# Tuning an antibody against the GRAM domain of human GRAM domain-containing protein 4

The target GRAM domain: GNFHEIFNLTENERPLAVCENGWRCCLINRDRKMPTDYIRNGVLYVTENYLCFESSKSGSSKRNKVIKLVDITDIQKYK

The starting antibody Fv: VH: QVELVQSGAEVKKPGESLKISCKGSGYDFDFGKLGWVRQAPGKGLEWMGIIIIIISETRYSPSFQGQVTISADKSISTAYLQWSSLKASDTAMYYCATETDDTDALDYWGQGTLVTVSS VL: DIALTQPASVSGSPGQSITISCTGTSSNIGKYDYVSWYQQHPGKAPKLMIYDVSKRPSGVSNRFSGSKSGNTASLTISGLQAEDEADYYCSSHADPGIYRVFGGGTKLTVL

Backbone model:
Amino acid sequence: GNFHEIFNLTENERPLAVCENGWRCCLINRDRKMPTDYIRNGVLYVTENYLCFESSKSGSSKRNKVIKLVDITDIQKYK
Amino acid sequence: QVELVQSGAEVKKPGESLKISCKGSGYDFDFGKLGWVRQAPGKGLEWMGIIIIIISETRYSPSFQGQVTISADKSISTAYLQWSSLKASDTAMYYCATETDDTDALDYWGQGTLVTVSS
Amino acid sequence: DIALTQPASVSGSPGQSITISCTGTSSNIGKYDYVSWYQQHPGKAPKLMIYDVSKRPSGVSNRFSGSKSGNTASLTISGLQAEDEADYYCSSHADPGIYRVFGGGTKLTVL
Repeated sequence: GNFHEIFNLTENERPLAVCENGWRCCLINRDRKMPTDYIRNGVLYVTENYLCFESSKSGSSKRNKVIKLVDITDIQKYK
Repeated sequence: QVELVQSGAEVKKPGESLKISCKGSGYDFDFGKLGWVRQAPGKGLEWMGIIIIIISETRYSPSFQGQVTISADKSISTAYLQWSSLKASDTAMYYCATETDDTDALDYWGQGTLVTVSS
Repeated sequence: DIALTQPASVSGSPGQSITISCTGTSSNIGKYDYVSWYQQHPGKAPKLMIYDVSKRPSGVSNRFSGSKSGNTASLTISGLQAEDEADYYCSSHADPGIYRVFGGGTKLTVL
């Protein structure tokens, strides 16, 4: 699908060249108050202003995530 | 095509250790979630636990916590189920099965490993 | 561990429809829409027939359908055929969200 339609972003928001095909990743939800504690595989894109996660599960835009880069509070390197 | 191939049948005595294996192919093993399911002779399916391979995290059914160890070796795309001391009640068929994000269910199953524990 | 409750057996004649129930609690079936059903023929590994309550994997006949209401999920098999004779297990995600539970299994006999 169209990147901007998938993430509900303006045409000005484009994946940076370094990740235009996306990076394979998983999203981990560790919040114990959530009904489901789960891990989702998908593809990660970075735009100028957003971190965009597209879930591998078809037909489920609710599992996609868009996060403003300015809202990110911590980045850690895992081994 | 996704394939899970399990190690062969085992005949053991009570008190012996055992480690059985499940090798995955045809998909990206590291991004998989792999579960183990027990089926005692003539009985139903019991969920034992799951490993989230990319982060090496395991979760066990309360009935199996402390009874077995689930692990994986990403370098050879293989998951393991291990007992330190077998009991006769461990006699069962053991299946590995993977979950994909599309189904959130056990969509691909190994052929099973029969473990017989008797004196 | 709380098992999901299924009838021990059900039966039907070729061409009929049958339904297998799977009753859990508000901590599993009532809470999550991650209900799946598995078919197991004797001596074989289980096969996924239904996921996400009502979806079919590729290659599974549309004679198989799933639904849920409250704490009870249902598998319906229409146009019953001899090869449908097997054991059927339901499964659901359960609290605390990453655990799974199975039902006790139902033996389907085609008369």

HC and LC mark the antibody's heavy and light chains, and numbering runs sequentially along each chain. All structures and binding effects here are computed predictions, not measurements.

The site spans strands, nearby loops and a helix residue, mixing basic side chains with the hydrophobic Ile28 and Ile39. At the start, HC Asp28 pairs with target Arg24, HC Glu57 with target Arg30, and HC Asp104 with target Lys57 and Arg63. Each trial mutates the parent sequence, meaning the best design so far.

## 1. HC F31Y

Problem: What does HC F31Y do to target engagement?

Solution: Probably little, so the parent sequence stays. In CDR-H1, either ring lies against target Arg24, Cys25 and Asn41, and the backbone hydrogen bond to Asn41 survives. The pose shifts, but the added hydroxyl finds no partner.

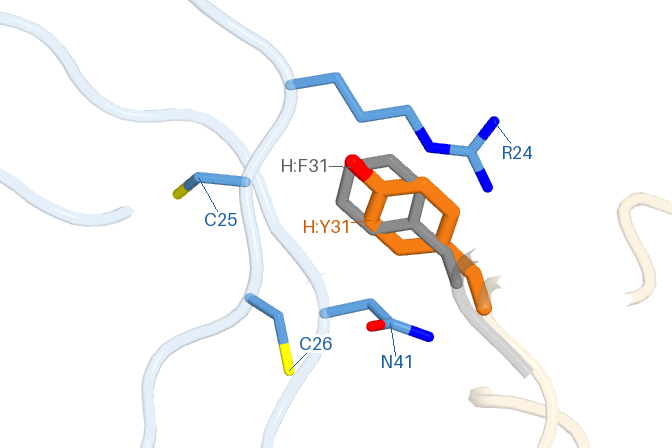
HC F31Y, with the old side chain in gray, the new one in orange, and target Arg24, Cys25, Cys26 and Asn41 in blue. Dashes in these pictures mark polar contacts in a single prediction; some don't hold up in repeat predictions, and the text doesn't count them.

## 2. HC K33I

Problem: How would you sum up binding for the HC K33I variant?

Solution: Essentially unaltered in the prediction, and the mutation is not kept. The CDR-H1 lysine donates a hydrogen bond to the backbone of target Ile39, while isoleucine rests against that residue instead. Trading a polar contact for a nonpolar one seems to come out even.

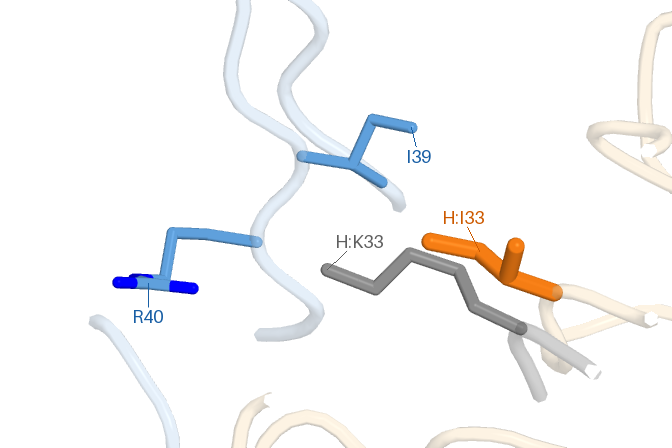
HC K33I beside target Ile39 and Arg40.

## 3. HC R59W

Problem: Relative to the parent sequence, should HC R59W raise or lower binding?

Solution: It is predicted to raise it, and the mutation is carried forward. The CDR-H2 arginine sits close to another positive charge, target Arg30. Tryptophan removes that pairing and lays its ring against target Tyr38, so both less repulsion and better packing may contribute.

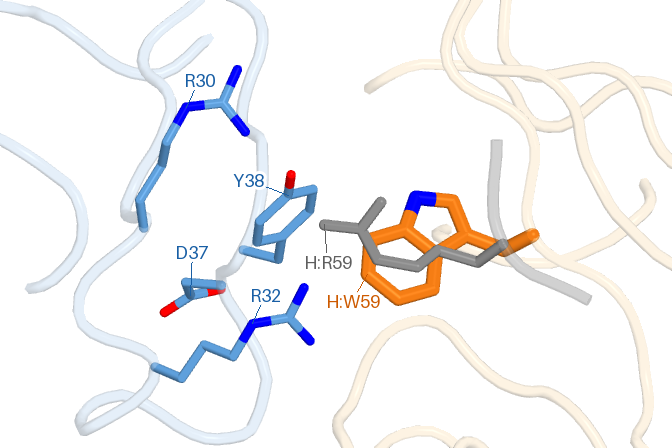
HC R59W with target Arg30, Arg32, Asp37 and Tyr38.

## 4. HC D101Q

Problem: If the antibody carries HC D101Q, does binding get stronger?

Solution: No, it is predicted to weaken, so aspartate stays. In CDR-H3, aspartate hydrogen-bonds to target Asn41, whereas the longer, neutral glutamine bonds to target Ser56. Neighbouring HC Asp102 loses backbone-mediated bonds to target Lys57 and Ser58, suggesting that the loop fits less well.

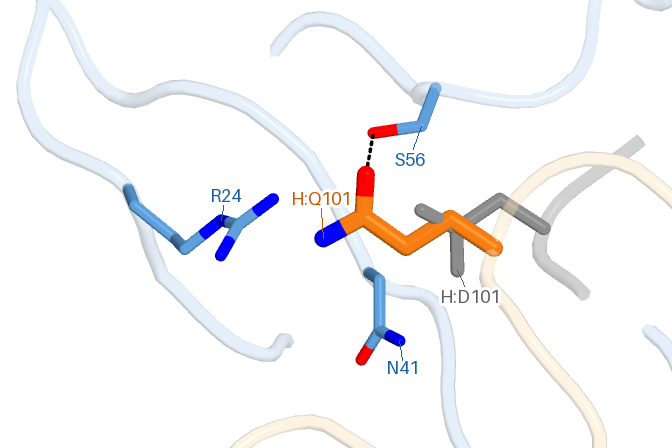
HC D101Q near target Arg24, Asn41 and Ser56.

## 5. HC K33D

Problem: Briefly, what does HC K33D do to binding?

Solution: It severely impairs predicted binding and is dropped. No reliable pose emerges, so there are no new contacts to read. Since isoleucine is tolerated, losing lysine's bond to target Ile39 is unlikely to be the cause. A negative charge may be unwelcome beside that backbone.

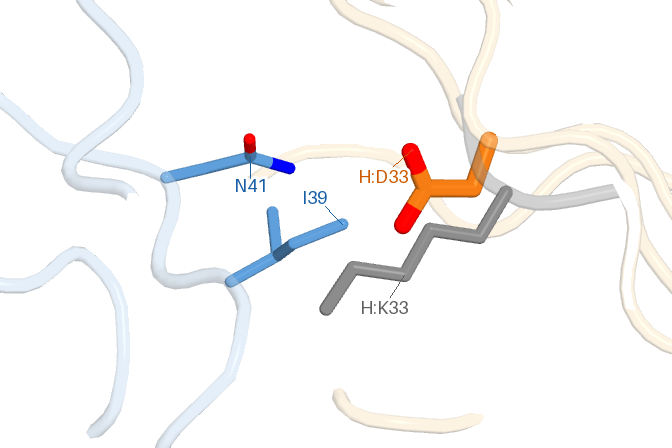
HC K33D with target Ile39 and Asn41.

## 6. LC K31V

Problem: What consequence do you predict for engagement with LC K31V?

Solution: Stronger engagement is predicted, and valine joins the parent sequence. Both side chains touch target Pro35 from CDR-L1, but a compact nonpolar one may suit the proline ring better. Elsewhere, LC Tyr34 gains a hydrogen bond to target Arg40, while LC Pro96 and Ile98 meet target Arg32 and Tyr38, respectively.

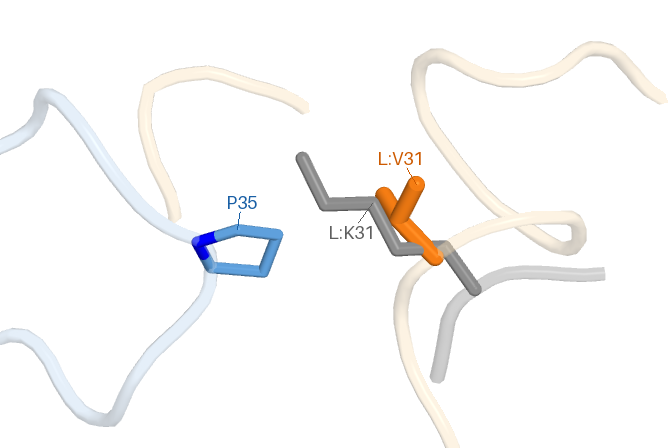
LC K31V beside target Pro35.

## 7. LC Y32M

Problem: What is the binding consequence of the LC Y32M variant?

Solution: Slightly enhanced binding is predicted, and the mutation is kept. The CDR-L1 tyrosine leans on target Pro35, while methionine makes no lasting contact with the target. The contacts do not explain this small gain.

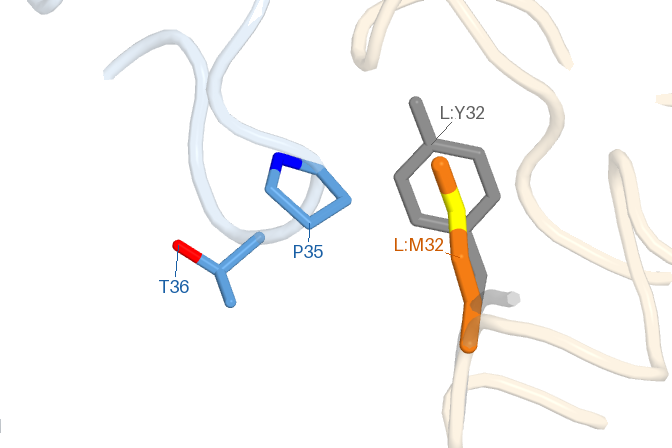
LC Y32M near target Pro35 and Thr36.

## 8. HC F31Y

Problem: Against the current parent sequence, should HC F31Y raise or lower binding?

Solution: Probably lower it, though the prediction is uncertain, and phenylalanine stays. Tyrosine again preserves the contacts with target Arg24, Cys25 and Asn41. Any cost may lie in CDR-H3, where HC Asp102 loses its bonds to target Lys57 and Ser58, although HC Asp101 gains a salt bridge to target Arg40.

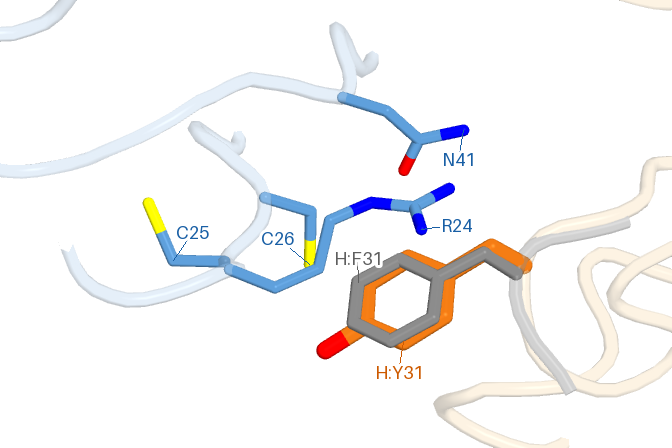
HC F31Y with target Arg24, Cys25, Cys26 and Asn41.

## 9. LC P96Y

Problem: Would an antibody carrying LC P96Y bind more strongly?

Solution: No, modelled binding weakens, and proline stays. The CDR-L3 proline touches target Arg32. Tyrosine keeps that contact, bonds to the same residue's backbone and reaches target Met34 and Pro35. However, HC Asp101 and Asp104 lose their links to target Arg40, which may outweigh the local gains.

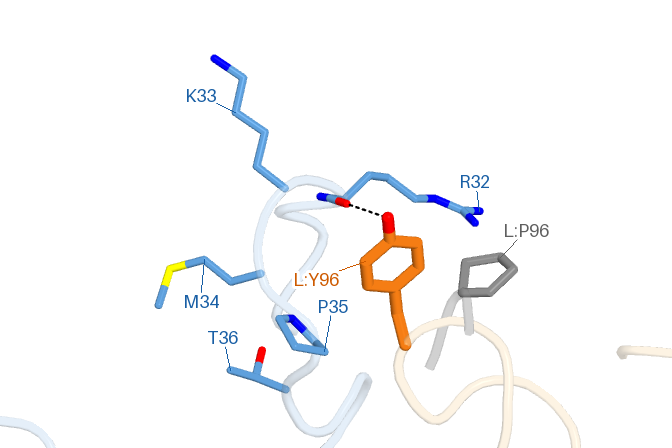
LC P96Y along target Arg32 to Thr36.

## 10. LC V31T

Problem: In short, how does LC V31T affect binding?

Solution: It impairs computed binding, so valine stays. The two side chains have similar shapes, and each only grazes target Pro35. With valine ahead of both threonine and lysine, the position may prefer a nonpolar group, though the local contacts show no difference.

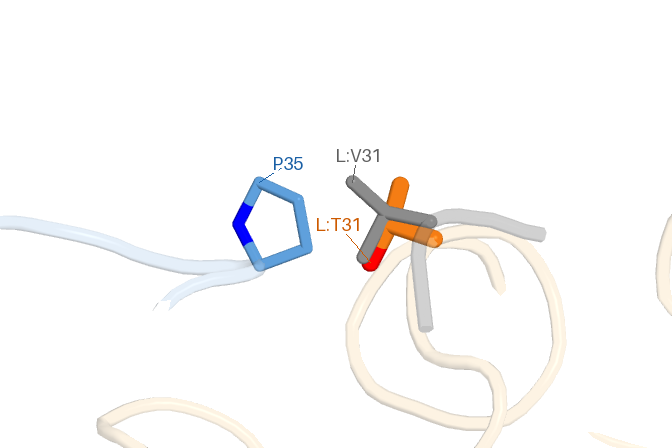
LC V31T beside target Pro35.

## 11. HC D101W

Problem: What happens to target engagement with HC D101W?

Solution: Weaker engagement is expected, and the mutation is dropped. In the parent sequence, the aspartate bonds to target Asn41 and, through backbone, to target Arg40. Tryptophan spreads onto target Arg24, Gly42 and Val43, but the pose shifts and HC Asp28 loses its salt bridge to target Arg24. The bulky ring seems to win contacts by displacing established ones.

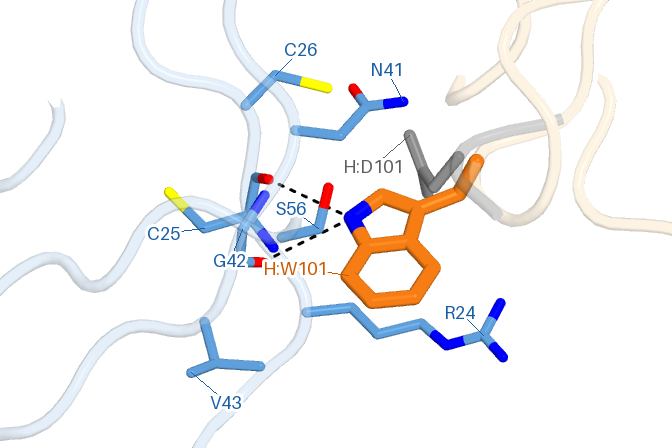
HC D101W near target Arg24, Asn41, Gly42 and Val43, with the old antibody laid onto the new pose.

## 12. HC W59D

Problem: How would you summarise binding for HC W59D?

Solution: Reduced in the prediction, so tryptophan stays. Its ring now lies against target Arg32 and Tyr38, whereas aspartate finds no consistent partner. Tryptophan comes out ahead of both a positive and a negative residue, suggesting that its broad surface matters beyond simply avoiding repulsion.

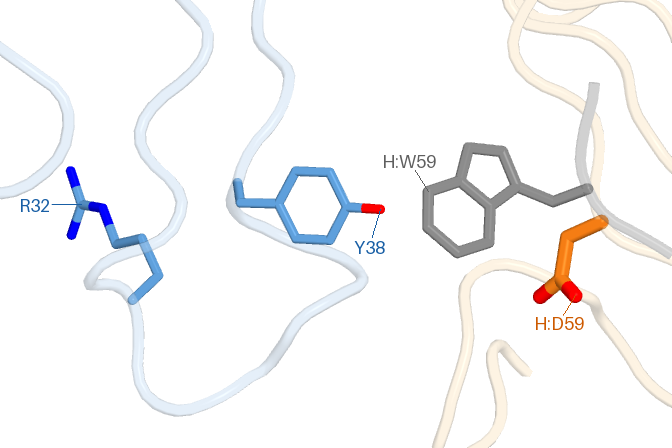
HC W59D with target Arg32 and Tyr38.

## 13. LC Y34D

Problem: Compared with the parent sequence, does LC Y34D raise or lower binding?

Solution: It lowers predicted binding sharply and is discarded. The CDR-L1 tyrosine hydrogen-bonds to target Asp37 and Arg63, while aspartate only contacts target Thr36. It is probably too short to reach the same partners, and its charge may sit poorly near target Asp37.

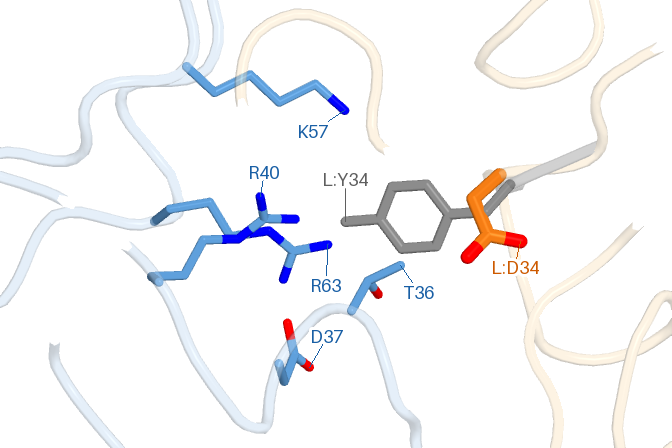
LC Y34D among target Thr36, Asp37, Arg40, Lys57 and Arg63.

## 14. HC E57W

Problem: With HC E57W in place, does binding get stronger?

Solution: No, it is predicted to become far weaker, and glutamate stays. This CDR-H2 residue forms a salt bridge with target Arg30 and a hydrogen bond with target Tyr38. Tryptophan instead touches target Ile28, Arg30 and Tyr78 and bonds to the last, apparently a poor exchange for the charge pair.

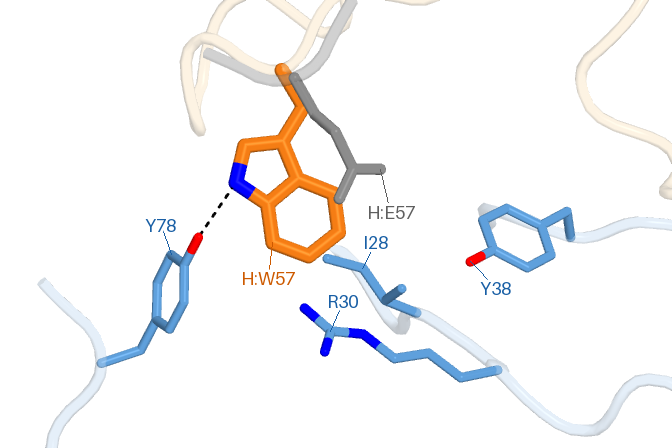
HC E57W with target Ile28, Arg30, Tyr38 and Tyr78.

## 15. HC T103Y

Problem: Briefly, what does HC T103Y mean for binding?

Solution: Little or no predicted effect, so the parent sequence stands. Threonine and tyrosine both just brush target Lys57. This CDR-H3 side chain seems peripheral, with room for a ring but little for it to grip.

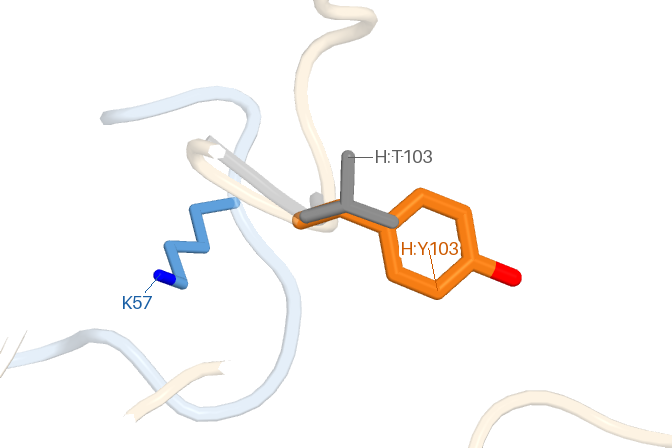
HC T103Y beside target Lys57.

## 16. HC D101H

Problem: What would you predict for engagement with HC D101H?

Solution: Much weaker engagement is computed, and aspartate stays. Like tryptophan, histidine contacts target Arg24 and bonds to the backbone of target Cys25 as the pose shifts. The bond to target Arg40 goes, HC Asp28 loses its salt bridge, and HC Phe31 lets go of target Asn41. Every replacement tried here adds bulk and removes negative charge, so either could be responsible.

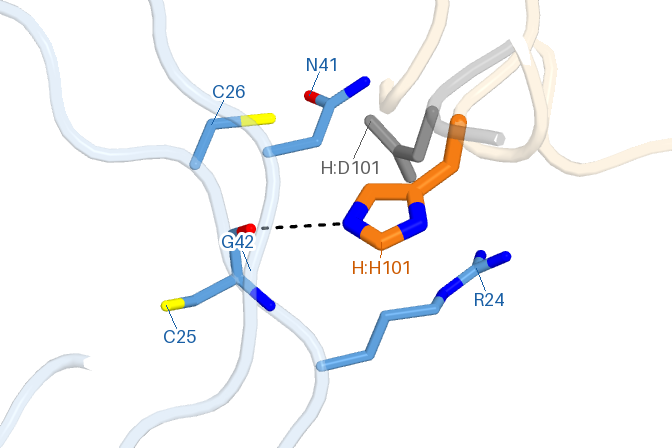
HC D101H near target Arg24, Cys25 and Asn41, with the old antibody laid onto the new pose.

## 17. HC D102Q

Problem: What is the overall effect of HC D102Q on binding?

Solution: Reduced binding is predicted, and the mutation is not kept. This CDR-H3 aspartate holds target Lys57 and Ser58 through a network of hydrogen bonds. Glutamine bonds to the backbone of target Ser56 instead, and HC Asp104 swaps target Arg40 for Arg63. The shorter, charged side chain appears to fit this loop better.

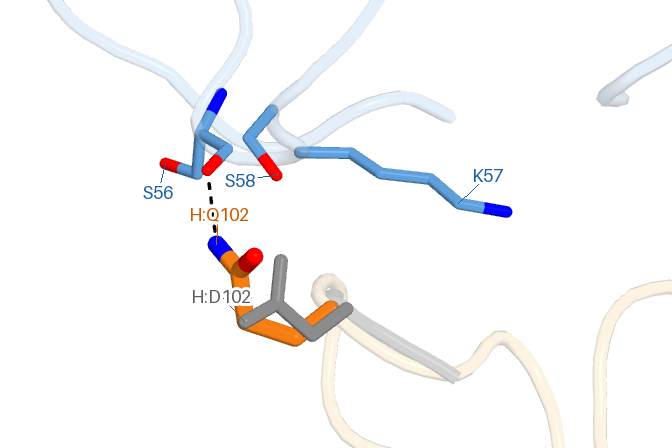
HC D102Q with target Ser56, Lys57 and Ser58.

## The resulting design

The best design combines HC R59W, LC K31V and LC Y32M. Its predicted binding is far better than the start's, with moderate confidence in the modelled interface.

Its sequence: VH: QVELVQSGAEVKKPGESLKISCKGSGYDFDFGKLGWVRQAPGKGLEWMGIIIIIISETWYSPSFQGQVTISADKSISTAYLQWSSLKASDTAMYYCATETDDTDALDYWGQGTLVTVSS VL: DIALTQPASVSGSPGQSITISCTGTSSNIGVMDYVSWYQQHPGKAPKLMIYDVSKRPSGVSNRFSGSKSGNTASLTISGLQAEDEADYYCSSHADPGIYRVFGGGTKLTVL

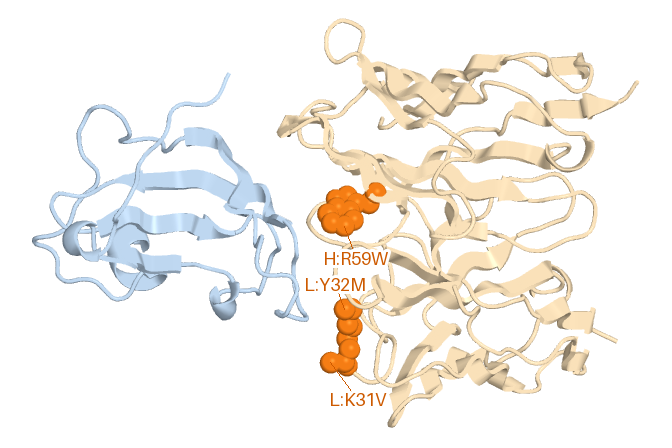
The whole final complex, with the target in pale blue, the antibody in pale orange, and HC R59W, LC K31V and LC Y32M as orange spheres.

## What this target wants from a binder

The predictions favor acidic residues placed against the target's basic ones: HC Asp28 at Arg24, HC Glu57 at Arg30, HC Asp104 at Arg40 and Lys57, and LC Asp52 at Lys57. Of these, only HC Glu57 is tested by mutation. They also favor short aspartates at HC 101 and 102, hydrogen-bonding around target Asn41 and Ser58.

Aromatic and nonpolar residues complete the modelled interface. The preferred choices are tryptophan at HC 59 against target Arg32 and Tyr38, phenylalanine at HC 31 against target Arg24, Cys25 and Asn41, and tyrosine at LC 34 reaching target Asp37 and Arg63. Valine suits LC 31, proline suits LC 96, and methionine has a slight edge at LC 32.

The predictions argue against adding acid just because the site is basic, since aspartate fares poorly at HC 33, HC 59 and LC 34. They also disfavor bulky rings at HC 57, HC 101 and LC 96, where new contacts come at the expense of existing salt bridges and hydrogen bonds.